# Mutations at the interface between an antibody Fv and a bacterial winged helix-turn-helix regulator

The antibody covers a surface of helices and loops on its target, a bacterial winged helix-turn-helix transcriptional regulator. Arginines are prominent here, interspersed with hydrophobic and polar side chains. All structures and outcomes below come from a model that predicts structure, and no binding has been measured.

Target sequence: MHNSTSITSRKSLTNISWLTTAFKALSDPTRLRILRLLAANKAEMCVCEFVDVHQVRQYTVSRALGLLEQAGLVLGQKEGRWVYYSLANQDDTVIASLYTLVTSISEADEVFLLDQERFQKRMALREDGRCIVGIQTRDLIER

Starting Fv: VH: EVQLVESGGGLIQPGGSLRLSCAASGLTVSHYEMHWVRQAPGKGLEWVSVLLIGGQTYYADSVKGRFTISRNNSKNTLYLQMNSLRAEDTAIYYCARFSVNGLDSWGQGTLVTVSS VL: DIQMTQSPSSVSASVGDRVTITCRASQGIYKYLAWYQQKPGKAPQLLIYAADSLESGVPPRFSGSGSGTDFTLTITSLQPEDFASYYCQQGLDESSDTFGGGTKVEIK

A model of the two together, with the target as the first chain:
């Protein structure tokens, strides 16, 4: 009932200032790889999983997730001792178009193929679909 | 088994140029952060440069603008182009692979001597 | 740049001794600190990562501790093969990986 009369409030979330912020947040290889991974797999992931998948240092991953969250592109949710990051605002058509754009990049790019391969290996370490172990670089890379 | 083998070191006059190579086997160079680290005779370790998986590079202030790190994926080889060499660049140069555990694979090093 | 101050610069010790080496960062680096061992004429080898985790194949007489700015490497019972140089390295992010000045452990 109320949501049918608030068209302006929904569209105000994707003004020009926000869009500029979103593009700036995506003008970095690490942040781009993170967002693509979440969007391509419809995933929710912990910091340690991004570290293992992208082979980027934990401090850098944490900063990247913070910047993506500040831009409204990802959302962190705590479940016990873990924080899971996933896409934010999937209902907004402009934001959903950004997620589609990021996943439209060719998988022939070696870095994206490597990310996807390592993602599959990392997801196999979950128990009941949830994180149970921290960073596992040795087990993932040397195998 | 991971092996990193550096080459291209030698004696050069100040102001000269050299290109170091690091041939890798047992790992794919483009899949890891790759580093150059140097050690002057009788001195400690000095970080020189890194090439990230996505292609970004960083340099120590002492070499910035003179040295360029790069790779050739088809040859699985890392490079360090060294220009405008100075006496203080005299060192053994190591290449190393970083995993999130640290620099866990090192080459044997190649000696660069810069002197008149 | 993050400066790493390592001490002592050298230590003379006997087989069986306990040796302690310290490393101080000029700013907080959490636990992003590695220790390396370098034997004469050889490349360095990773010994400890994340301040306190032993690399595969490292004997349990080696241990690391610390977080923030103050870090320690301890050898609890020095063996003949442990006479070497030791280096700490901060690894906070990819833009700079500063080493400490090194510690030479010599037989006495």
């Amino acid at each position: 009932m109320h949501n049918s009369t608030s068209i302006t409030s929904r569209k105000s979330l994707t003004n020009i200032s926000w869009l500029t912020t979103a593009f700036k947040a995506l003008s970095d290889p690490t942040r781009l790889r993170i967002l693509r991974l979440l969007a391509a797999n419809k995933a929710e992931m912990c910091v340690c999983e991004f570290v293992d998948v992208h082979q980027v240092r934990q401090y850098t991953v944490s900063r990247a997730l913070g910047l993506l969250e500040q831009a409204g592109l990802v959302l962190g949710q705590k479940e016990g001792r873990w924080v899971y990051y996933s896409l934010a605002n999937q209902d907004d058509t402009v934001i959903a178009s950004l997620y589609t754009l990021v996943t439209s990049i060719s998988e022939a790019d070696e870095v994206f193929l490597l990310d996807q391969e390592r993602f599959q290996k990392r997801m196999a370490l979950r128990e009941d679909g949830r994180c149970i172990v921290g960073i596992q670089t040795r087990d993932l890379i040397e195998r | 088994e991971v092996q990193l083998v550096e080459s291209g070191g030698g004696l050069i006059q100040p102001g000269g140029s050299l290109r170091l190579s690091c041939a890798a086997s047992g790992l794919t160079v483009s899949h890891y952060e790759m580093h150059w680290v140097r050690q002057a005779p009788g001195k400690g370790l000095e970080w020189v440069s890194v090439l990230l998986i996505g292609g970004q590079t960083y340099y120590a202030d002492s070499v910035k603008g003179r040295f360029t790190i790069s790779r050739n994926n088809s040859k699985n080889t890392l490079y360090l182009q060294m220009n405008s060499l100075r006496a203080e660049d005299t060192a053994i140069y190591y290449c190393a692979r970083f995993s999130v555990n640290g620099l866990d694979s090192w080459g044997q090093g190649t000696l660069v001597t810069v002197s008149s | 740049d993050i400066q790493m101050t390592q001490s002592p610069s050298s230590v003379s010790a006997s087989v069986g001794d306990r040796v302690t080496i310290t490393c101080r960062a000029s700013q907080g680096i959490y636990k992003y600190l590695a220790w390396y061992q370098q034997k004469p004429g050889k490349a360095p080898q990773l010994l400890i990562y994340a301040a306190d985790s032993l690399e595969s194949g490292v004997p349990p007489r080696f241990s690391g501790s610390g977080s923030g700015t103050d870090f320690t490497l301890t050898i609890t019972s020095l063996q003949p093969e442990d006479f070497a140089s030791y280096y700490c390295q901060q690894g906070l992010d990819e833009s700079s990986d500063t080493f400490g000045g090194g510690t030479k452990v010599e037989i006495k």

Numbering runs sequentially along each chain. Antibody residues are marked VH or VL, and unmarked residues belong to the target. Each candidate is built on and compared with the reference, the best design so far.

## VH I53D and VL E94Q

VH Ile53 rests against Gln55, while VL Glu94 hydrogen-bonds to Thr60 and the Arg57 backbone. Mutating both brings a large predicted loss. VH Asp53 forms salt bridges with Arg33 and Arg118, but VL Gln94 lies against Val56 and Arg57 without the former hydrogen bonds. New charge pairs, which carry a desolvation cost, apparently do not guarantee improvement.

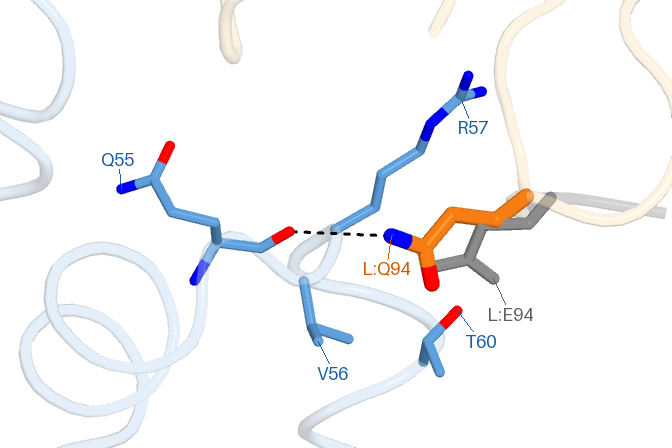
VL E94Q near Val56, Arg57 and Thr60, with the old side chain gray, the new one orange and the target blue. The close-ups each come from a single predicted structure, whose polar contacts are dashed; a bond that most other predictions lack is treated as absent in the text.

## VL L92Y/D97H

In CDR-L3, VL Leu92 contacts Tyr59 and VL Asp97 pairs with Arg57. The candidate scores far below the reference, and the model cannot place it reliably. Removing a carboxylate from Arg57 is a plausible cause, although the larger tyrosine may contribute.

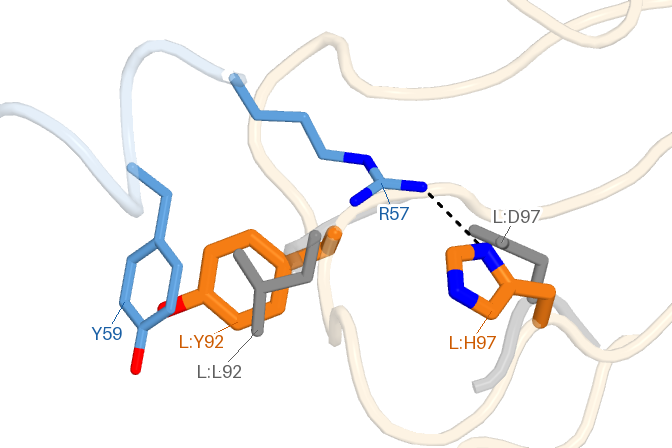
VL L92Y/D97H with Arg57 and Tyr59.

## VH N101W and VL G91T

VH Asn101 only grazes Arg138, and VL Gly91 makes a backbone hydrogen bond to Arg57. The result is a predicted gain, and this candidate becomes the reference. VH Trp101 lies against Ile135 and Thr137, VL Thr91 keeps the backbone bond, and VH Asp104 packs against Arg138, though VL Glu94 loses its bond to the Arg57 backbone. Burial of nonpolar surface by the indole may explain the gain, but the threonine could share the credit.

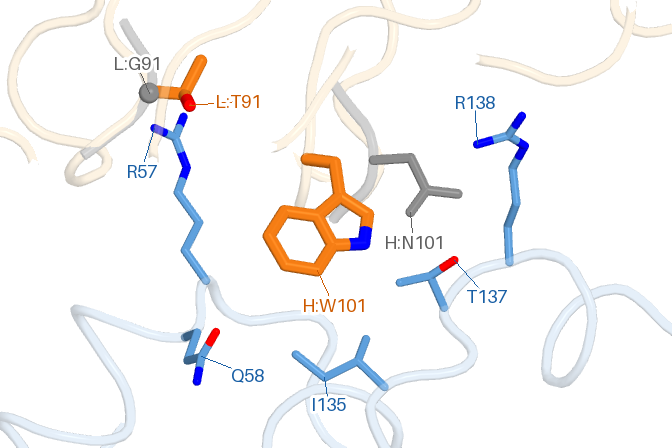
VH N101W and VL G91T near Arg57, Ile135, Thr137 and Arg138.

## VH H31Y and VL D97Y

Tyrosines replace VH His31, which touches Leu114 and bonds through its backbone to Arg118, and VL Asp97, a partner of Arg57. A large predicted loss follows, with no dependable model of the complex. Both candidates lacking VL Asp97 behave this way, suggesting that its salt bridge helps anchor the Fv.

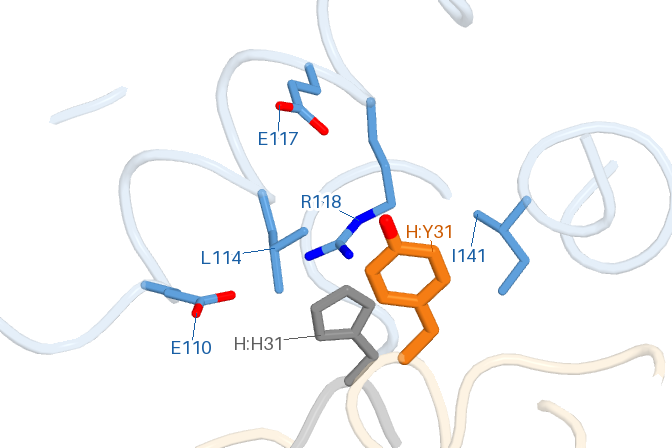
VH H31Y near Glu110, Leu114 and Arg118.

## VH F98G and VL Y32F

VH Phe98 lies against Arg57, and VL Tyr32 against Gln58 and Tyr59. This pair of mutations scores far below the reference. VH Gly98 has no stable contact, VL Phe32 touches Gln58 and Ile135, and the interface rearranges: VH Ser99 and VH Val100 reach Arg57, while the salt bridges from VH Arg97 to Glu142 and VH Asp104 to Arg138 disappear. Losing the ring beside Arg57 probably unsettles the pose.

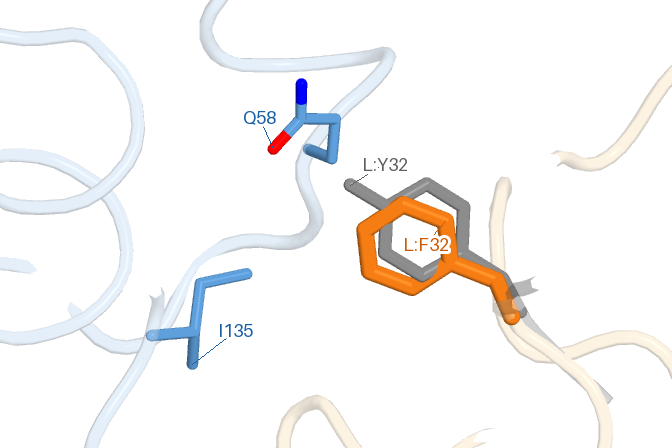
VL Y32F with Gln58 and Ile135, the old binder superimposed on the new pose.

## VH H31N/W101N

These mutations remove the histidine beside Leu114 and Arg118 and the tryptophan on Ile135 and Thr137. The outcome is a predicted loss. VH Asn31 hydrogen-bonds to Arg118 but no longer packs on Leu114, and VH Asn101 finds no lasting partner. Reduced packing at either site could be responsible.

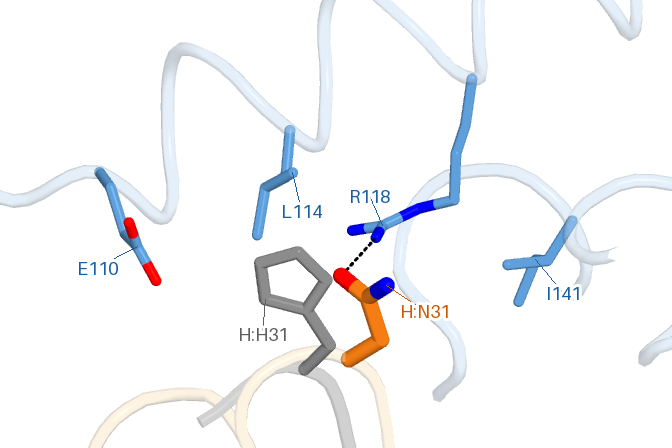
VH H31N near Leu114 and Arg118.

## VH G54A and VL E94D

VH Gly54 makes no consistent contact, whereas VL Glu94 touches Arg57 and hydrogen-bonds to Thr60. The candidate scores above the reference and replaces it. VH Ala54 brushes Pro29, Arg33 and Val111, and the shorter VL Asp94 keeps Arg57 but gives up Thr60. The contacts do not readily explain the gain, though alanine may stiffen CDR-H2.

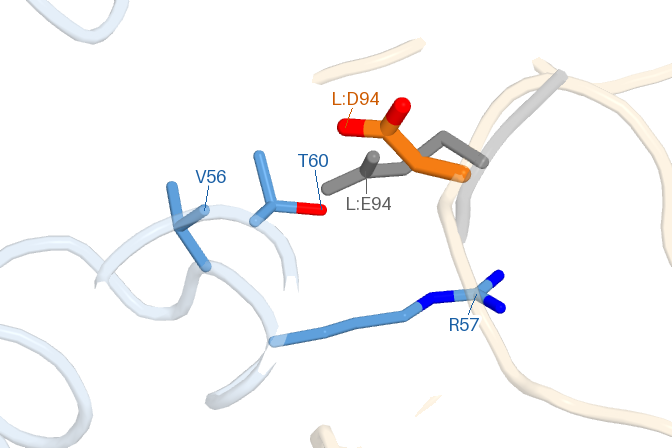
VL E94D with Val56, Arg57 and Thr60.

## VH I53Y and VL D93T

VH Ile53 now lightly touches a patch including Arg33, Val111, Leu114 and Arg118. VL Asp93 contacts Tyr59 and bonds through its backbone to Arg57. Their mutation produces a large predicted loss. VH Tyr53 packs into the patch and hydrogen-bonds to Arg118, and VL Thr93 preserves the old contacts, but VL Tyr32 leaves Tyr59. The bulky ring may displace the Fv, or the missing charge near Arg57 may matter.

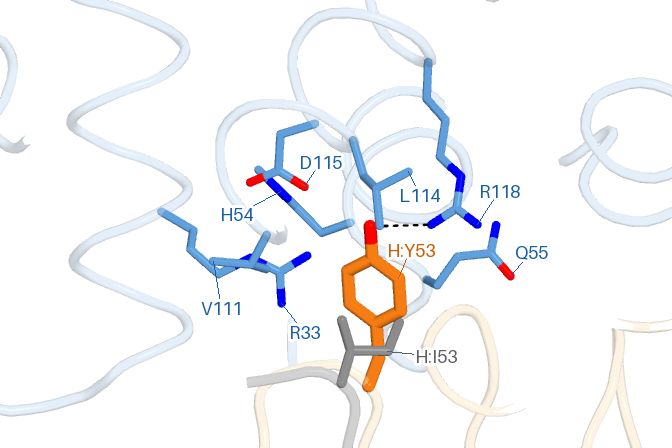
VH I53Y among Arg33, Val111, Leu114 and Arg118.

## VH H31M and VL E55Y

VH His31 engages Leu114 and Arg118, and VL Glu55 forms a salt bridge with Arg138. With both replaced, the candidate scores below the reference. VH Met31 only skims Gln55, Leu114 and Arg118, and VL Tyr55 has no stable contact. Looser packing and the lost charge pair are both credible causes.

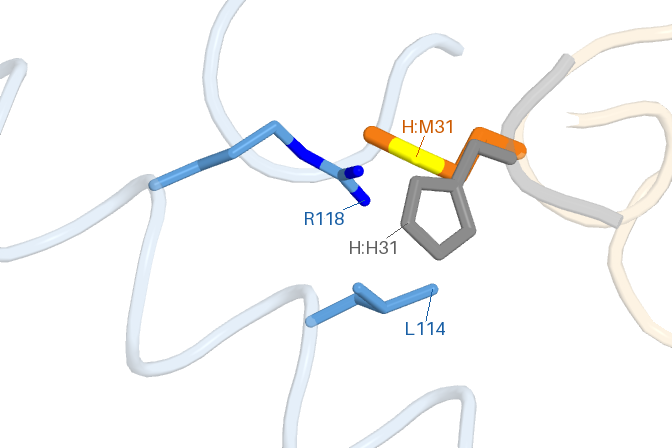
VH H31M with Leu114 and Arg118.

## VH I53N and VL Y30D

VH Ile53 sits loosely near Arg33 and Gln55, while VL Tyr30 rests on Tyr59. The prediction is essentially unchanged, and the reference stays. VH Asn53 hydrogen-bonds to Arg33 and the backbone of His54 and Gln55, whereas VL Asp30 loses contact. The new bonds may offset the lost aromatic packing.

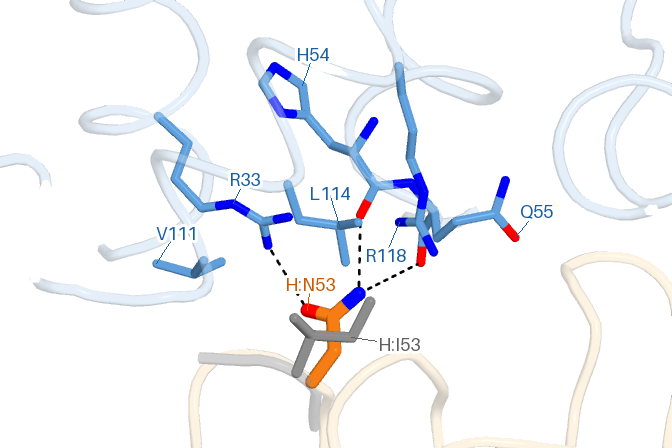
VH I53N near Arg33, His54 and Gln55.

## VL Y32E/D94E

VL Tyr32 contacts Gln58 and Tyr59, and VL Asp94 touches Arg57. This candidate scores about level with the reference and is not adopted. VL Glu32 scarcely reaches Gln58, VL Glu94 regains Thr60, and VL Asp93 loses its backbone bond to Arg57. The ring at VL position 32 seems dispensable, at least alongside this second mutation.

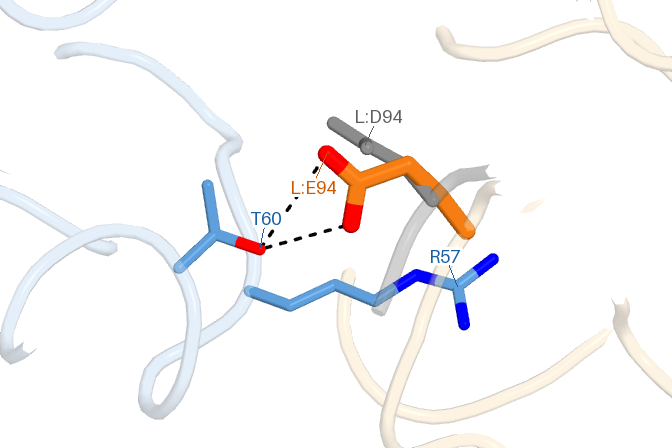
VL D94E with Arg57 and Thr60.

## VH Y32G and VL Y30F

One tyrosine, VH Tyr32, lies on Ile141, and the other, VL Tyr30, on Tyr59. Mutating them yields a predicted gain and a new reference. VL Phe30 retains Tyr59, while VH Gly32 has no steady contact. Arg143 now packs against VH Leu27 and forms hydrogen bonds through its backbone with VH Thr28 and VH Arg97, which releases Glu142. Removing the VH ring plausibly makes room for the target's C-terminus.

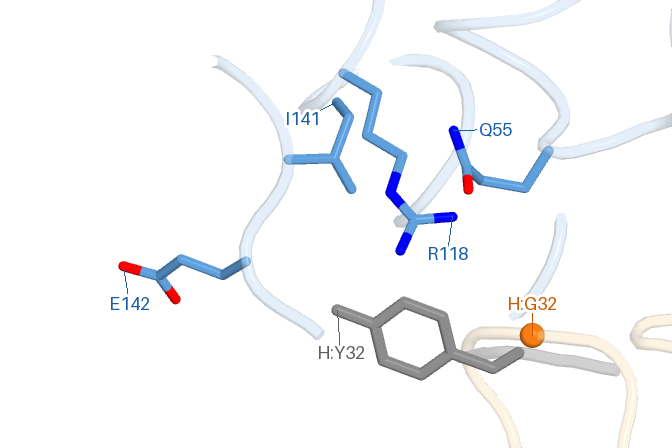
VH Y32G near Arg118, Ile141 and Glu142.

## VH Q56Y/D104E

VH Gln56 touches Pro29, and VH Asp104 forms salt bridges with Arg138 and Arg143. The candidate scores below the reference. VH Tyr56 and VH Glu104 preserve these interactions, while VH Ile53 gains Gln55 and VL Asp94 leaves Arg57. Such modest shifts offer no clear explanation.

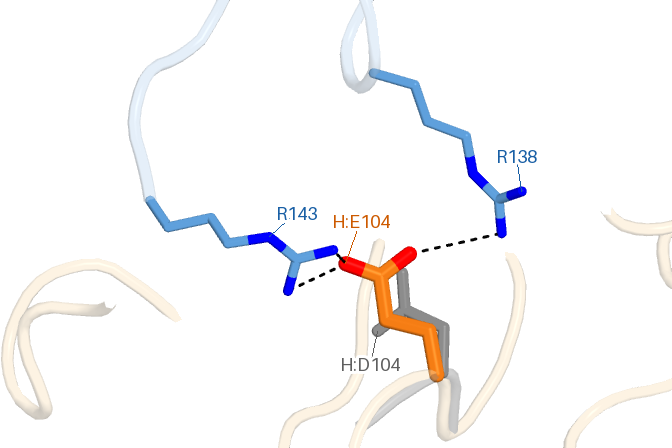
VH D104E with Arg138 and Arg143.

## VH L27I/E33L

VH Leu27 lies against Arg143, and VH Glu33 pairs with Arg57. The predicted loss is large, and the binding mode becomes uncertain. Because leucine to isoleucine is conservative, the likelier cause is the removal of another carboxylate from Arg57.

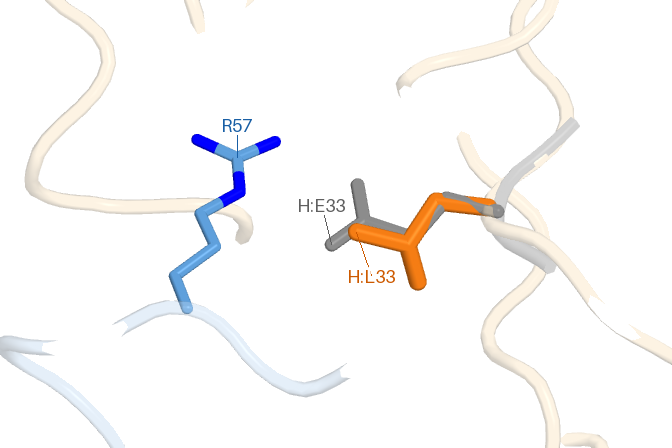
VH E33L with Arg57, the variant superimposed on the earlier design's pose.

## VH S30G/V100I

VH Ser30 brushes Glu110, and VH Val100 nestles against Val51, Gln55 and Thr137. Neither gain nor loss is evident in the prediction, so the reference stands. VH Gly30 loses contact, while VH Ile100 adds Val56. This site appears to accommodate either branched side chain.

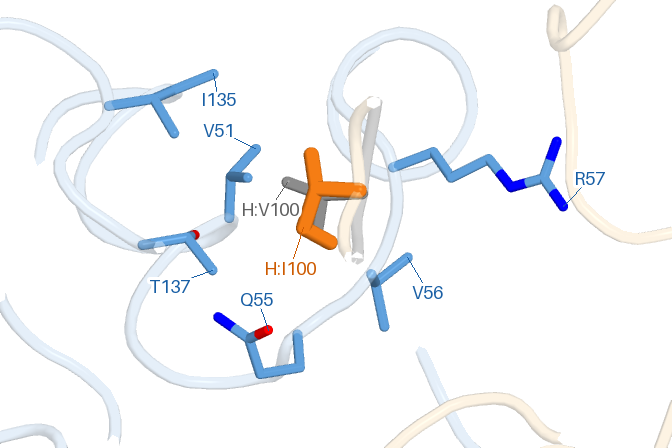
VH V100I among Val51, Gln55, Val56 and Thr137.

## VH D104N and VL D94E

VH Asp104 pairs with Arg138 and Arg143, and VL Asp94 touches Arg57. The candidate scores roughly even with the reference, which is retained. VH Asn104 hydrogen-bonds to Glu142, and Arg143 loses its contacts with VH Leu27, VH Thr28 and VH Arg97. VL Glu94 bonds to Thr60 and the Arg57 backbone, perhaps compensating.

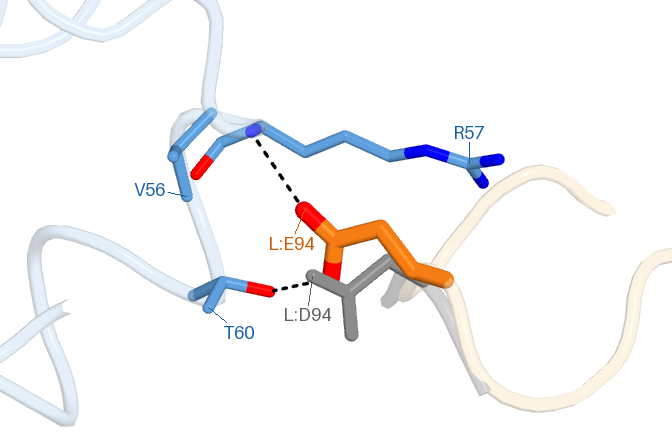
VL D94E with Val56, Arg57 and Thr60.

## The resulting design

The best design carries VH Y32G/G54A/N101W and VL Y30F/G91T/E94D. It scores far above the starting Fv, and its interface is predicted with confidence.

Final Fv: VH: EVQLVESGGGLIQPGGSLRLSCAASGLTVSHGEMHWVRQAPGKGLEWVSVLLIAGQTYYADSVKGRFTISRNNSKNTLYLQMNSLRAEDTAIYYCARFSVWGLDSWGQGTLVTVSS VL: DIQMTQSPSSVSASVGDRVTITCRASQGIFKYLAWYQQKPGKAPQLLIYAADSLESGVPPRFSGSGSGTDFTLTITSLQPEDFASYYCQQTLDDSSDTFGGGTKVEIK

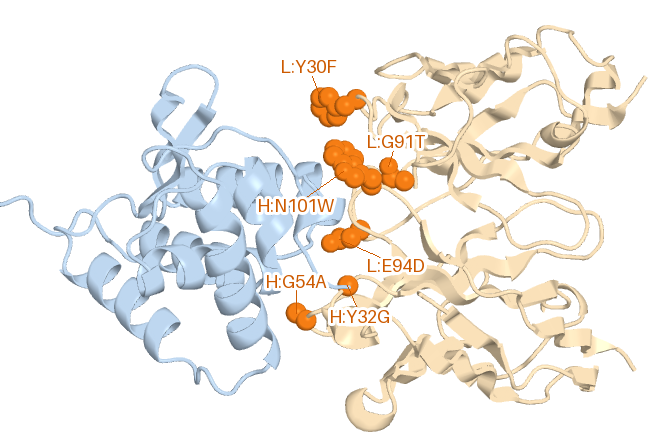
The final complex, with the target pale blue, the binder pale orange and side chains that differ from the start as orange spheres.

## What the target asks of a binder

Since mutations are tested in pairs, individual preferences remain inferences. Above all, the predictions favor surrounding Arg57 with carboxylates at VH 33 and VL 97, an aromatic ring at VH 98, and backbone hydrogen bonds from VL 91 and 93. Either acidic residue can serve at VL 94.

Around this center, they favor tryptophan at VH 101 against Ile135, valine or isoleucine at VH 100 against Val51, histidine at VH 31 beside Leu114, and phenylalanine and leucine at VL 30 and 92 against Tyr59. Glutamate at VL 55 suits Arg138, and glycine at VH 32 appears to admit Arg143, although the salt bridges from VH Asp104 seem negotiable.

The main thing to avoid is stripping charge or aromatic packing from Arg57. Aspartate and tyrosine at VH 53 also warrant caution, since both add contacts yet occur in candidates with large predicted losses.